# Nanobody variants against a RelE/StbE family toxin

The target is a bacterial mRNA interferase of the RelE/StbE family, the toxin of a type II toxin-antitoxin system. Its site spans a sheet, a neighboring basic helix and loops with exposed hydrophobic side chains.

Target sequence: MVETPRFRRMFRKHVRRDPALRVRIEQTLHLMSEDAFAPSLATHKLSGDLFGLLACSCGYDCRIISTIEVDDVAQQEVVLLLSIGTHEEVY

Starting nanobody (VHH): QLQLVESGGGLVQAGGSMRLSCAASGSSDVLAEGWHRQAPGKQRELVAAILPGRINYDDSVKGRFTISRDNTKNTVYLQMNSLKVEDTAVYYCARVDMSDNSFLLYWGQGTQVTVSS

Predicted starting complex, target first:
């Protein structure tokens, strides 16, 4: 998995306001590192795959936004961590 | 609220070049932005996207199209080179903003690009 600067910023922001959220996010990241589509993650496409965005659950009212990309040369899948949201998507 | 205004489309000969622009009329926290296109009778498809720390292209346009952003003008550009007849479509810019707790999806009105042989 690869973290973006935005993901790191959002992680710090949410954890500062709700320290209990840290444990849930870290547990979710651990599951994602083993299997990004593990059933408990409830991974789904965000807004009909407009930009290849995925959302998975990090508990009630918590979602991790990611994308899965294939390295052009190696054809290797990489999970890119984009952001963290705490409300349901609109669409 | 936020509006996306597309410009730069039109008619061009195969092998030619064209630059599309998408100006945003507002400020917010962008998560994803880019271009989609829709040819007659086909579904809308992603062409190019800017994500945090990443730029993605559809395989059919890699090496020919370049997406870029001018933050001072809040504008996204699509430079299209070596155009083919297959690139003929209505091009839509799109933007996903992530504000605190919501995703906000914005679409432009679309601009026609016609590539003649």
């Amino acid at each position: 998995m690869v973290e973006t600067p935005r993901f790191r910023r959002m992680f710090r922001k949410h954890v500062r306001r709700d320290p209990a959220l840290r444990v849930r996010i870290e547990q979710t990241l651990h599951l994602m590192s083993e299997d990004a589509f593990a059933p408990s993650l409830a991974t789904h496409k965000l807004s009909g795959d407009l930009f290849g965005l995925l959302a998975c659950s990090c508990g009630y009212d918590c979602r991790i936004i990611s994308t899965i990309e294939v390295d052009d040369v190696a054809q290797q899948e990489v999970v890119l961590l984009l952001s963290i949201g705490t409300h349901e998507e609109v669409y | 609220q936020l509006q996306l205004v597309e410009s730069g489309g039109g008619l061009v000969q195969a092998g030619g070049s064209m630059r599309l622009s998408c100006a945003a009329s507002g400020s917010s926290d962008v998560l994803a932005e880019g271009w989609h296109r829709q040819a007659p009778g086909k579904q809308r498809e992603l062409v190019a996207a800017i994500l945090p720390g990443r730029i993605n292209y559809d395989d059919s346009v890699k090496g020919r199209f370049t997406i870029s952003r001018d933050n001072t003008k809040n504008t996204v550009y699509l430079q299209m080179n070596s155009l083919k007849v297959e690139d003929t479509a209505v091009y839509y810019c799109a933007r996903v903003d992530m504000s605190d707790n919501s995703f906000l999806l914005y679409w432009g009105q679309g601009t026609q690009v016609t590539v003649s042989s």

Numbering runs sequentially along each chain, without an antibody scheme. At the start, binder A32, H36, L46, A49, A94 and V96 surround target F51, while salt bridges reach target R6, K13 and E69.

Every structure and binding effect here is computed rather than measured. Each candidate is built on and compared with the template, the best design so far.

## R54K, M98F and N101Y

Do R54K, M98F and N101Y together weaken binding?

No, predicted binding looks unaffected, so the template stays. In CDR2, K54 preserves the salt bridge to target E69. In CDR3, F98 trades target I84 for I65 and G85, and Y101 settles against target D61, R63, T86 and H87. Binder N56 loses its hydrogen bond to E69, so gains and losses may cancel.

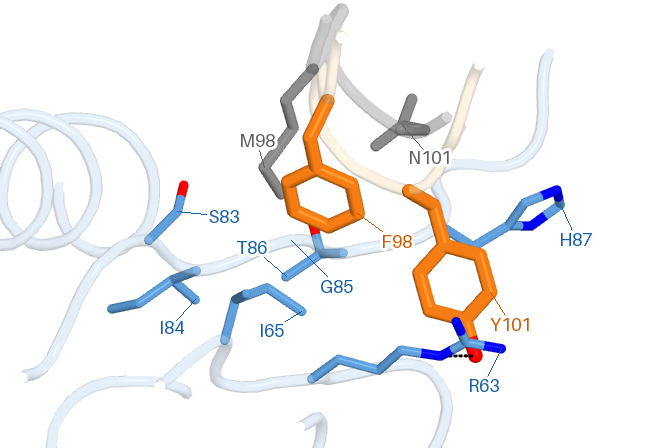
M98F and N101Y are shown near target R63, I65 and T86, with old side chains gray, new ones orange and target residues blue. These views use one predicted model apiece and draw its polar contacts as dashes; the text follows the consensus of the predictions, so the two can differ.

## A32F, E33G and L104I

Would the A32F, E33G, L104I candidate be preferred over the template?

No, the template is predicted to bind far better. In its CDR1, A32 rests against target F51 and E33 grazes it, while L104 in CDR3 has no stable partner. The candidate cannot be placed reliably. Phenylalanine may crowd F51, but no single change can be blamed.

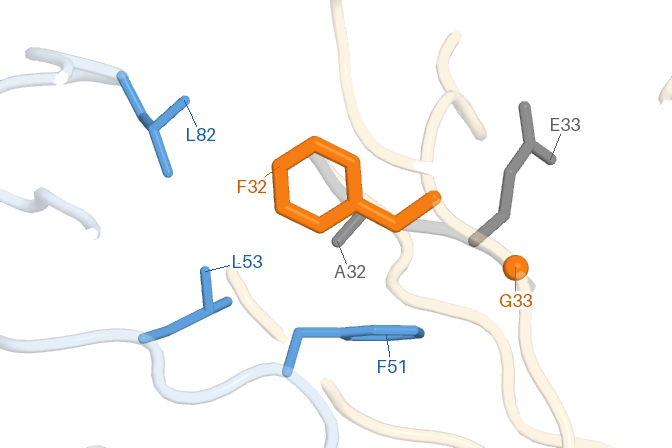
A32F and E33G are shown with target F51, L53 and L82.

## D29N, R54S and R95Q

Is combining D29N, R54S and R95Q deleterious to binding?

No, it is predicted to be neutral, and the template is kept. Salt bridges from binder positions 29 and 54 to target R6 and E69, respectively, become hydrogen bonds, while position 95 stays at the fringe of target F51. Neutral polar partners seem sufficient for these charges here.

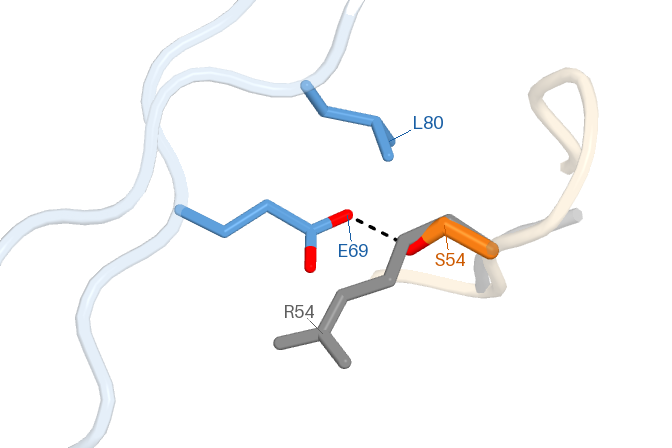
R54S appears beside target E69 and L80.

## M98Q

How does M98Q fare against the target compared with the template?

It fares better in the prediction and becomes the template. In CDR3, methionine lies against target S83 and I84, whereas glutamine hydrogen-bonds to target R6, S83 and the I84 backbone. An amide both donates and accepts hydrogen bonds, which probably suits this polar patch better than a thioether does.

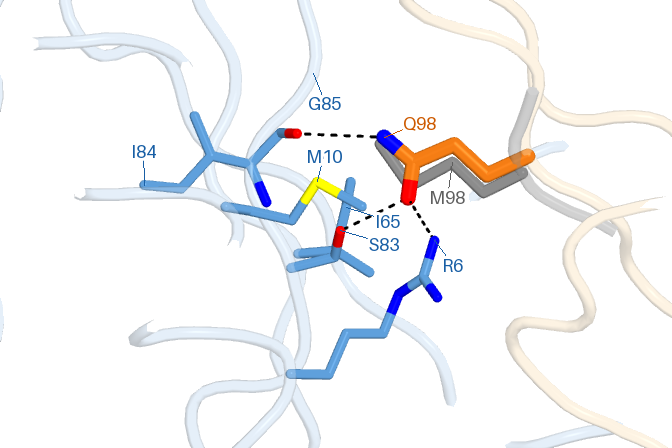
M98Q is shown among target R6, S83 and I84.

## A94G

Would ordering A94G give me a better binder than I have now?

No, a worse one is expected, so alanine stays. At the base of CDR3, its methyl group touches target F51, which glycine hardly reaches. Binder P52 and F103 also lose contacts, though others appear elsewhere. A looser enclosure around F51 is a plausible cause.

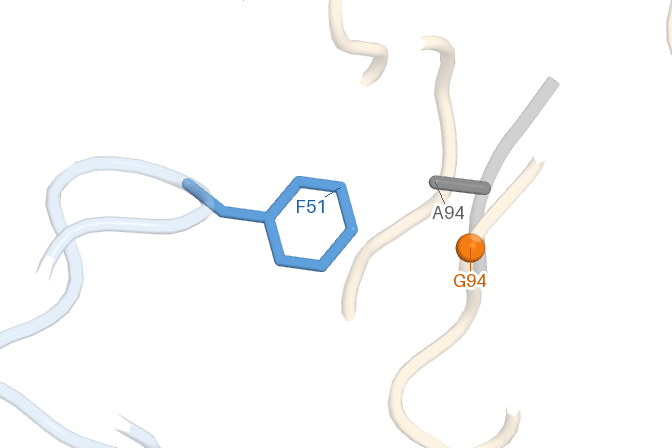
A94G is shown next to target F51.

## N101Y

Relative to the template, would N101Y alone be expected to raise or lower binding?

Lower it, most likely, so it is not kept. Binder N101 touches target T86. Tyrosine also spreads over M10, K13, H14 and R17 of the target helix, hydrogen-bonding to R17 and, through its backbone, to T86. These richer contacts do not explain the loss.

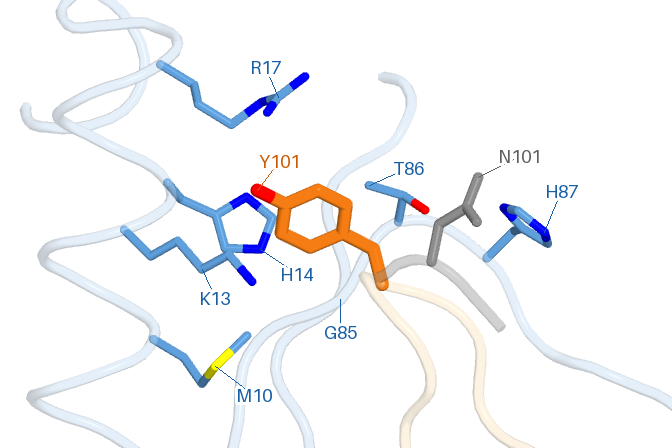
N101Y appears with target M10, K13, H14, R17 and T86.

## N56R and F103I

Do N56R and F103I weaken binding?

No, they strengthen predicted binding, and both enter the template. In CDR2, N56 hydrogen-bonds to target E69, while the longer arginine reaches target T67 and the backbones of F51 and I68.

In CDR3, I103 keeps target I65, exchanges target L46 for G85 and E88, and forms backbone hydrogen bonds with H87 and E89. Beta-branched isoleucine favors an extended chain, which may encourage this strand-like pairing. Neither change is tested alone, so the credit cannot be divided.

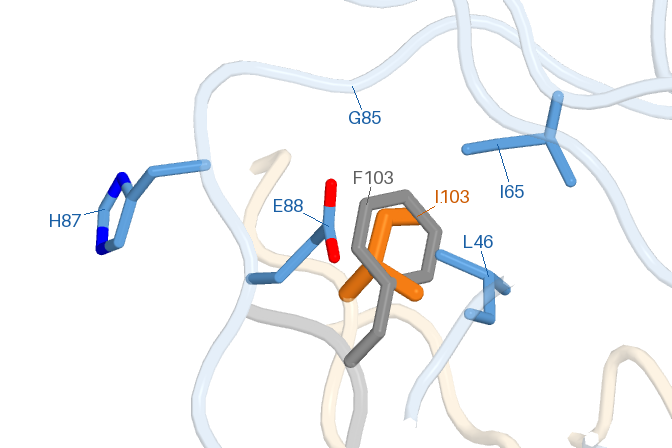
F103I is shown with target L46, I65, G85, H87 and E88.

## N101E and L104G

Would the N101E, L104G candidate be preferred for engaging the target?

No, the template binds better in the model. Binder E101 gains a salt bridge to target R17 but loses asparagine's hydrogen bond to K13. Binder G104 gives up most of leucine's contact with target E89 and Y91. That loss, or glycine's flexibility within the paired stretch, may outweigh the new attraction.

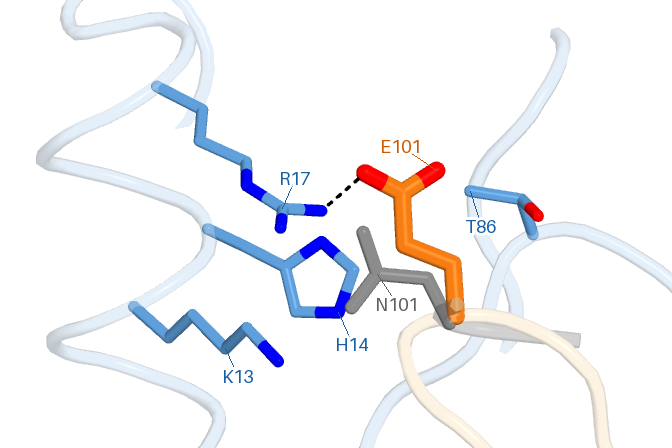
N101E appears near target K13, H14, R17 and T86.

## Q98E and N101D

Are Q98E and N101D together deleterious to binding?

Yes, they are predicted to be, and neither is kept. Binder E98 forms a salt bridge with target R6 but loses the hydrogen bond to the I84 backbone, perhaps because a carboxylate cannot donate one. Binder D101 no longer holds target K13, H14 or T86. Negative charge near a basic helix is apparently not enough.

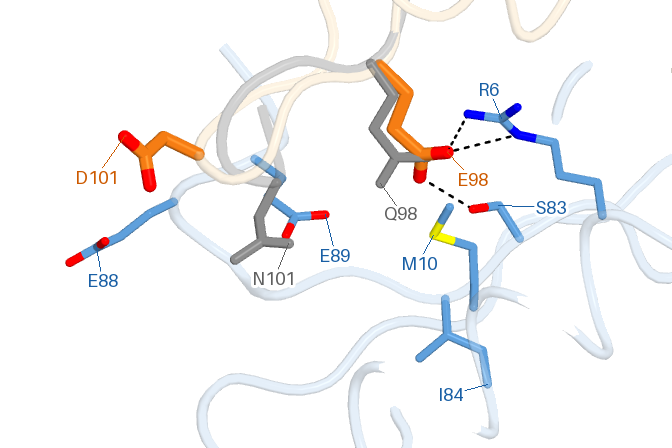
Q98E and N101D are shown with target R6, S83, I84 and E88, with the old binder laid onto the new pose.

## R56H and I103N

How does the R56H, I103N candidate compare with the template?

It is predicted to fare worse and is set aside. The shorter H56 loses arginine's hydrogen bonds and finds no lasting partner. Binder N103 touches target L46 but leaves I65 and the backbone pairing with H87 and E89. Either loss could account for the result.

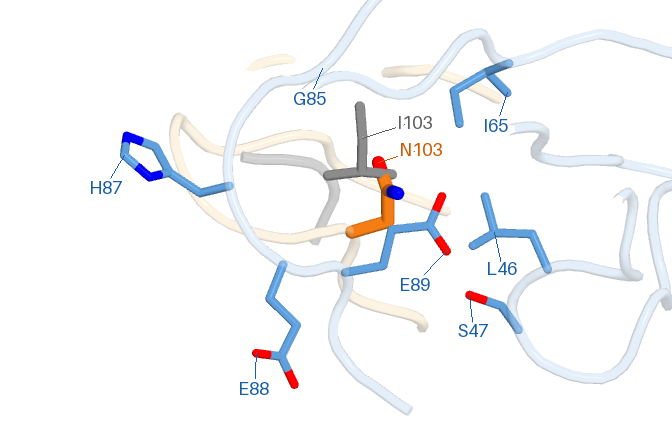
I103N is shown among target L46, I65, H87 and E89.

## R56T

Would ordering R56T give me a better binder?

No, the prediction is a worse binder, so R56 stays. Threonine loses the hydrogen bonds to target T67 and the F51 and I68 backbones, presumably because it is too short to reach them. This single change supports a contribution from arginine itself.

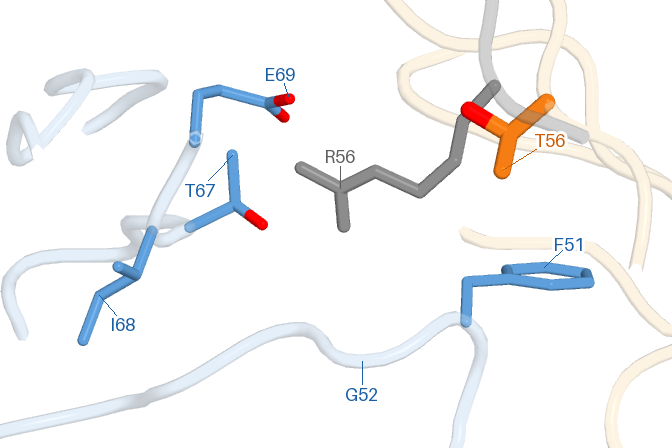
R56T appears with target F51, T67, I68 and E69.

## L31N

Should L31N be expected to raise or lower binding?

Lower it, most likely, leaving the template unchanged. In CDR1, leucine touches target R6 and S83. Asparagine adds a hydrogen bond to R6 but lets go of S83, and binder Q98 loses its own bond to R6. The new neutral hydrogen bond seems too little compensation.

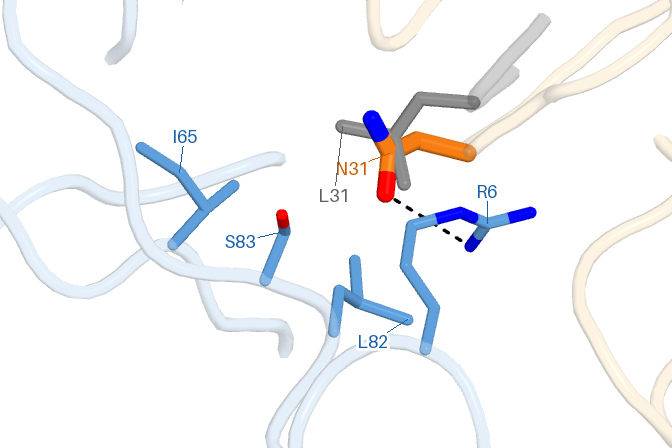
L31N is shown beside target R6, L82 and S83.

## L31Y, G34W and I103Y

Do L31Y, G34W and I103Y weaken binding?

Yes, predicted binding falls sharply, and none is kept. In the template, L31 meets target R6 and S83, G34 lies at the edge of target F51, and I103 fits against target I65. Large rings may overfill these spaces, but the candidate yields no dependable complex in which to check.

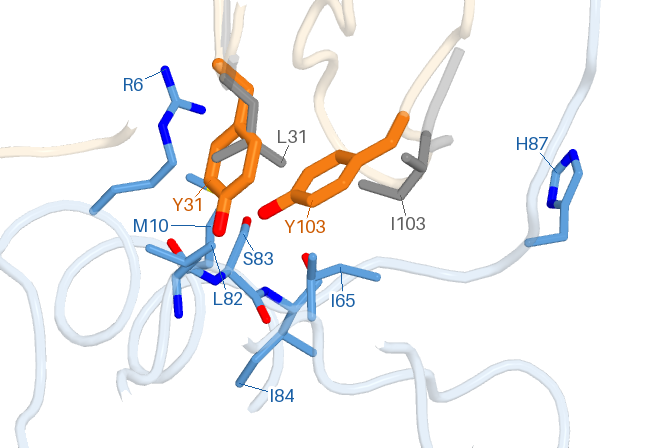
I103Y and L31Y are shown near target R6, I65, S83 and H87, with the candidate laid onto the earlier design's pose.

## A32L and L105R

Would the A32L, L105R candidate be preferred over the template?

No, the template is expected to bind better. Binder L32 keeps target F51 and adds L53. In CDR3, R105 still touches target L50 and V90 but loses leucine's backbone pairing with E89 and Y91. That loss, along with a charge among hydrophobic neighbors, is a possible cause, though A32L may contribute.

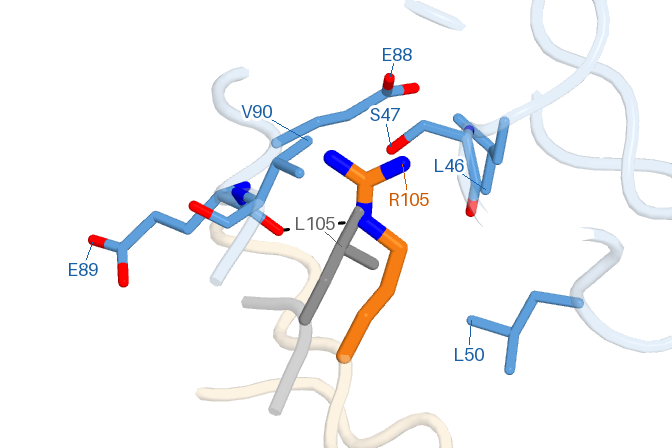
L105R appears with target L46, L50, E89 and V90.

## D29Y, A94F and Q98K

Is the set D29Y, A94F and Q98K deleterious to binding?

Yes, severely so in the prediction, and the template stands. No trustworthy arrangement emerges, so only the old contacts offer clues. Tyrosine cannot keep binder D29's salt bridge to target R6, F94 may collide with target F51, and K98 would bring positive charge near R6.

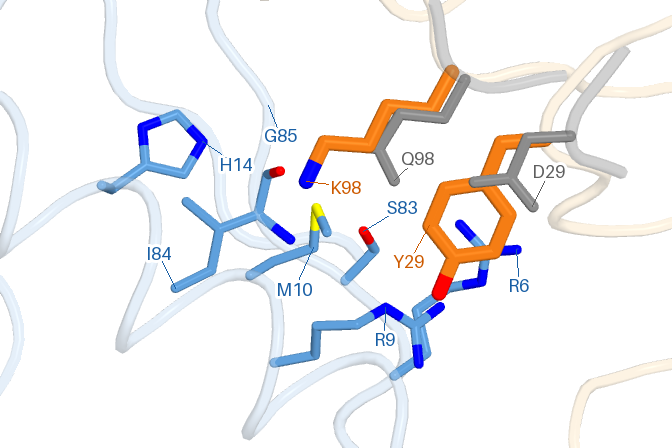
Q98K and D29Y are shown near target R6, R9, S83 and I84, with the candidate laid onto the earlier design's pose.

## L31D, N101T and L104H

How does the candidate with L31D, N101T and L104H fare?

It fares better in predicted binding, and all three changes are kept. Binder D31 forms a salt bridge with target R6 and, unlike N31, retains S83 and hydrogen-bonds to it, although binder Q98 again loses its bond to R6.

Binder T101 keeps the backbone pairing with target T86, swaps a hydrogen bond to K13 for one to T86, and touches R17. Binder H104 preserves contact with target E89 and Y91 and adds a hydrogen bond to Y91. Adding polar bonds while keeping the fit may explain the gain, but no change is isolated.

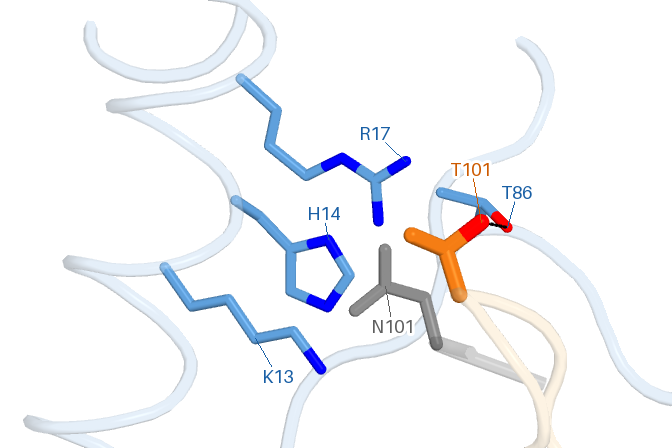
N101T is shown with target K13, H14, R17 and T86.

## The design with L31D, N56R, M98Q, N101T, F103I and L104H

This last template is the best overall and is predicted to bind far better than the start, with a confidently modelled interface.

Final sequence: QLQLVESGGGLVQAGGSMRLSCAASGSSDVDAEGWHRQAPGKQRELVAAILPGRIRYDDSVKGRFTISRDNTKNTVYLQMNSLKVEDTAVYYCARVDQSDTSIHLYWGQGTQVTVSS

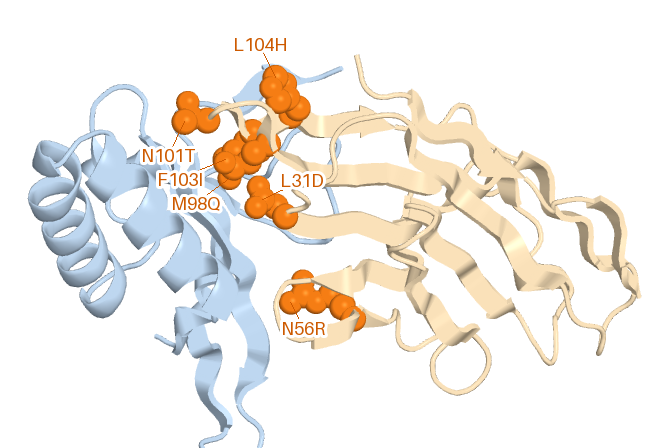
The whole final complex is shown with the target pale blue, the binder pale orange and side chains that differ from the start as orange spheres.

## What this target wants from a binder

The predictions favor a close fit around target L50 and F51, built from binder A32, H36, L46, A49, A94, V96 and W107. Alanine is preferred to glycine at 94, and every candidate that enlarges position 32, 34 or 94 fares worse, though always alongside other changes.

They also favor CDR3 backbone pairing along the target's C-terminal stretch, T86 to Y91. Here the best binder has a compact polar threonine at 101, aliphatic residues at 103 and 105, and a histidine at 104 that offers both surface contact and a hydrogen bond.

Elsewhere, the binder's favored side chains are a long hydrogen-bond donor at 56, a neutral amide at 98 and, within the final combination, an aspartate at 31 facing target R6. Positions 29 and 54 appear to tolerate neutral polar residues. The predictions argue against shortening R56, breaking the CDR3 pairing, or choosing a residue only because it adds bulk or a salt bridge.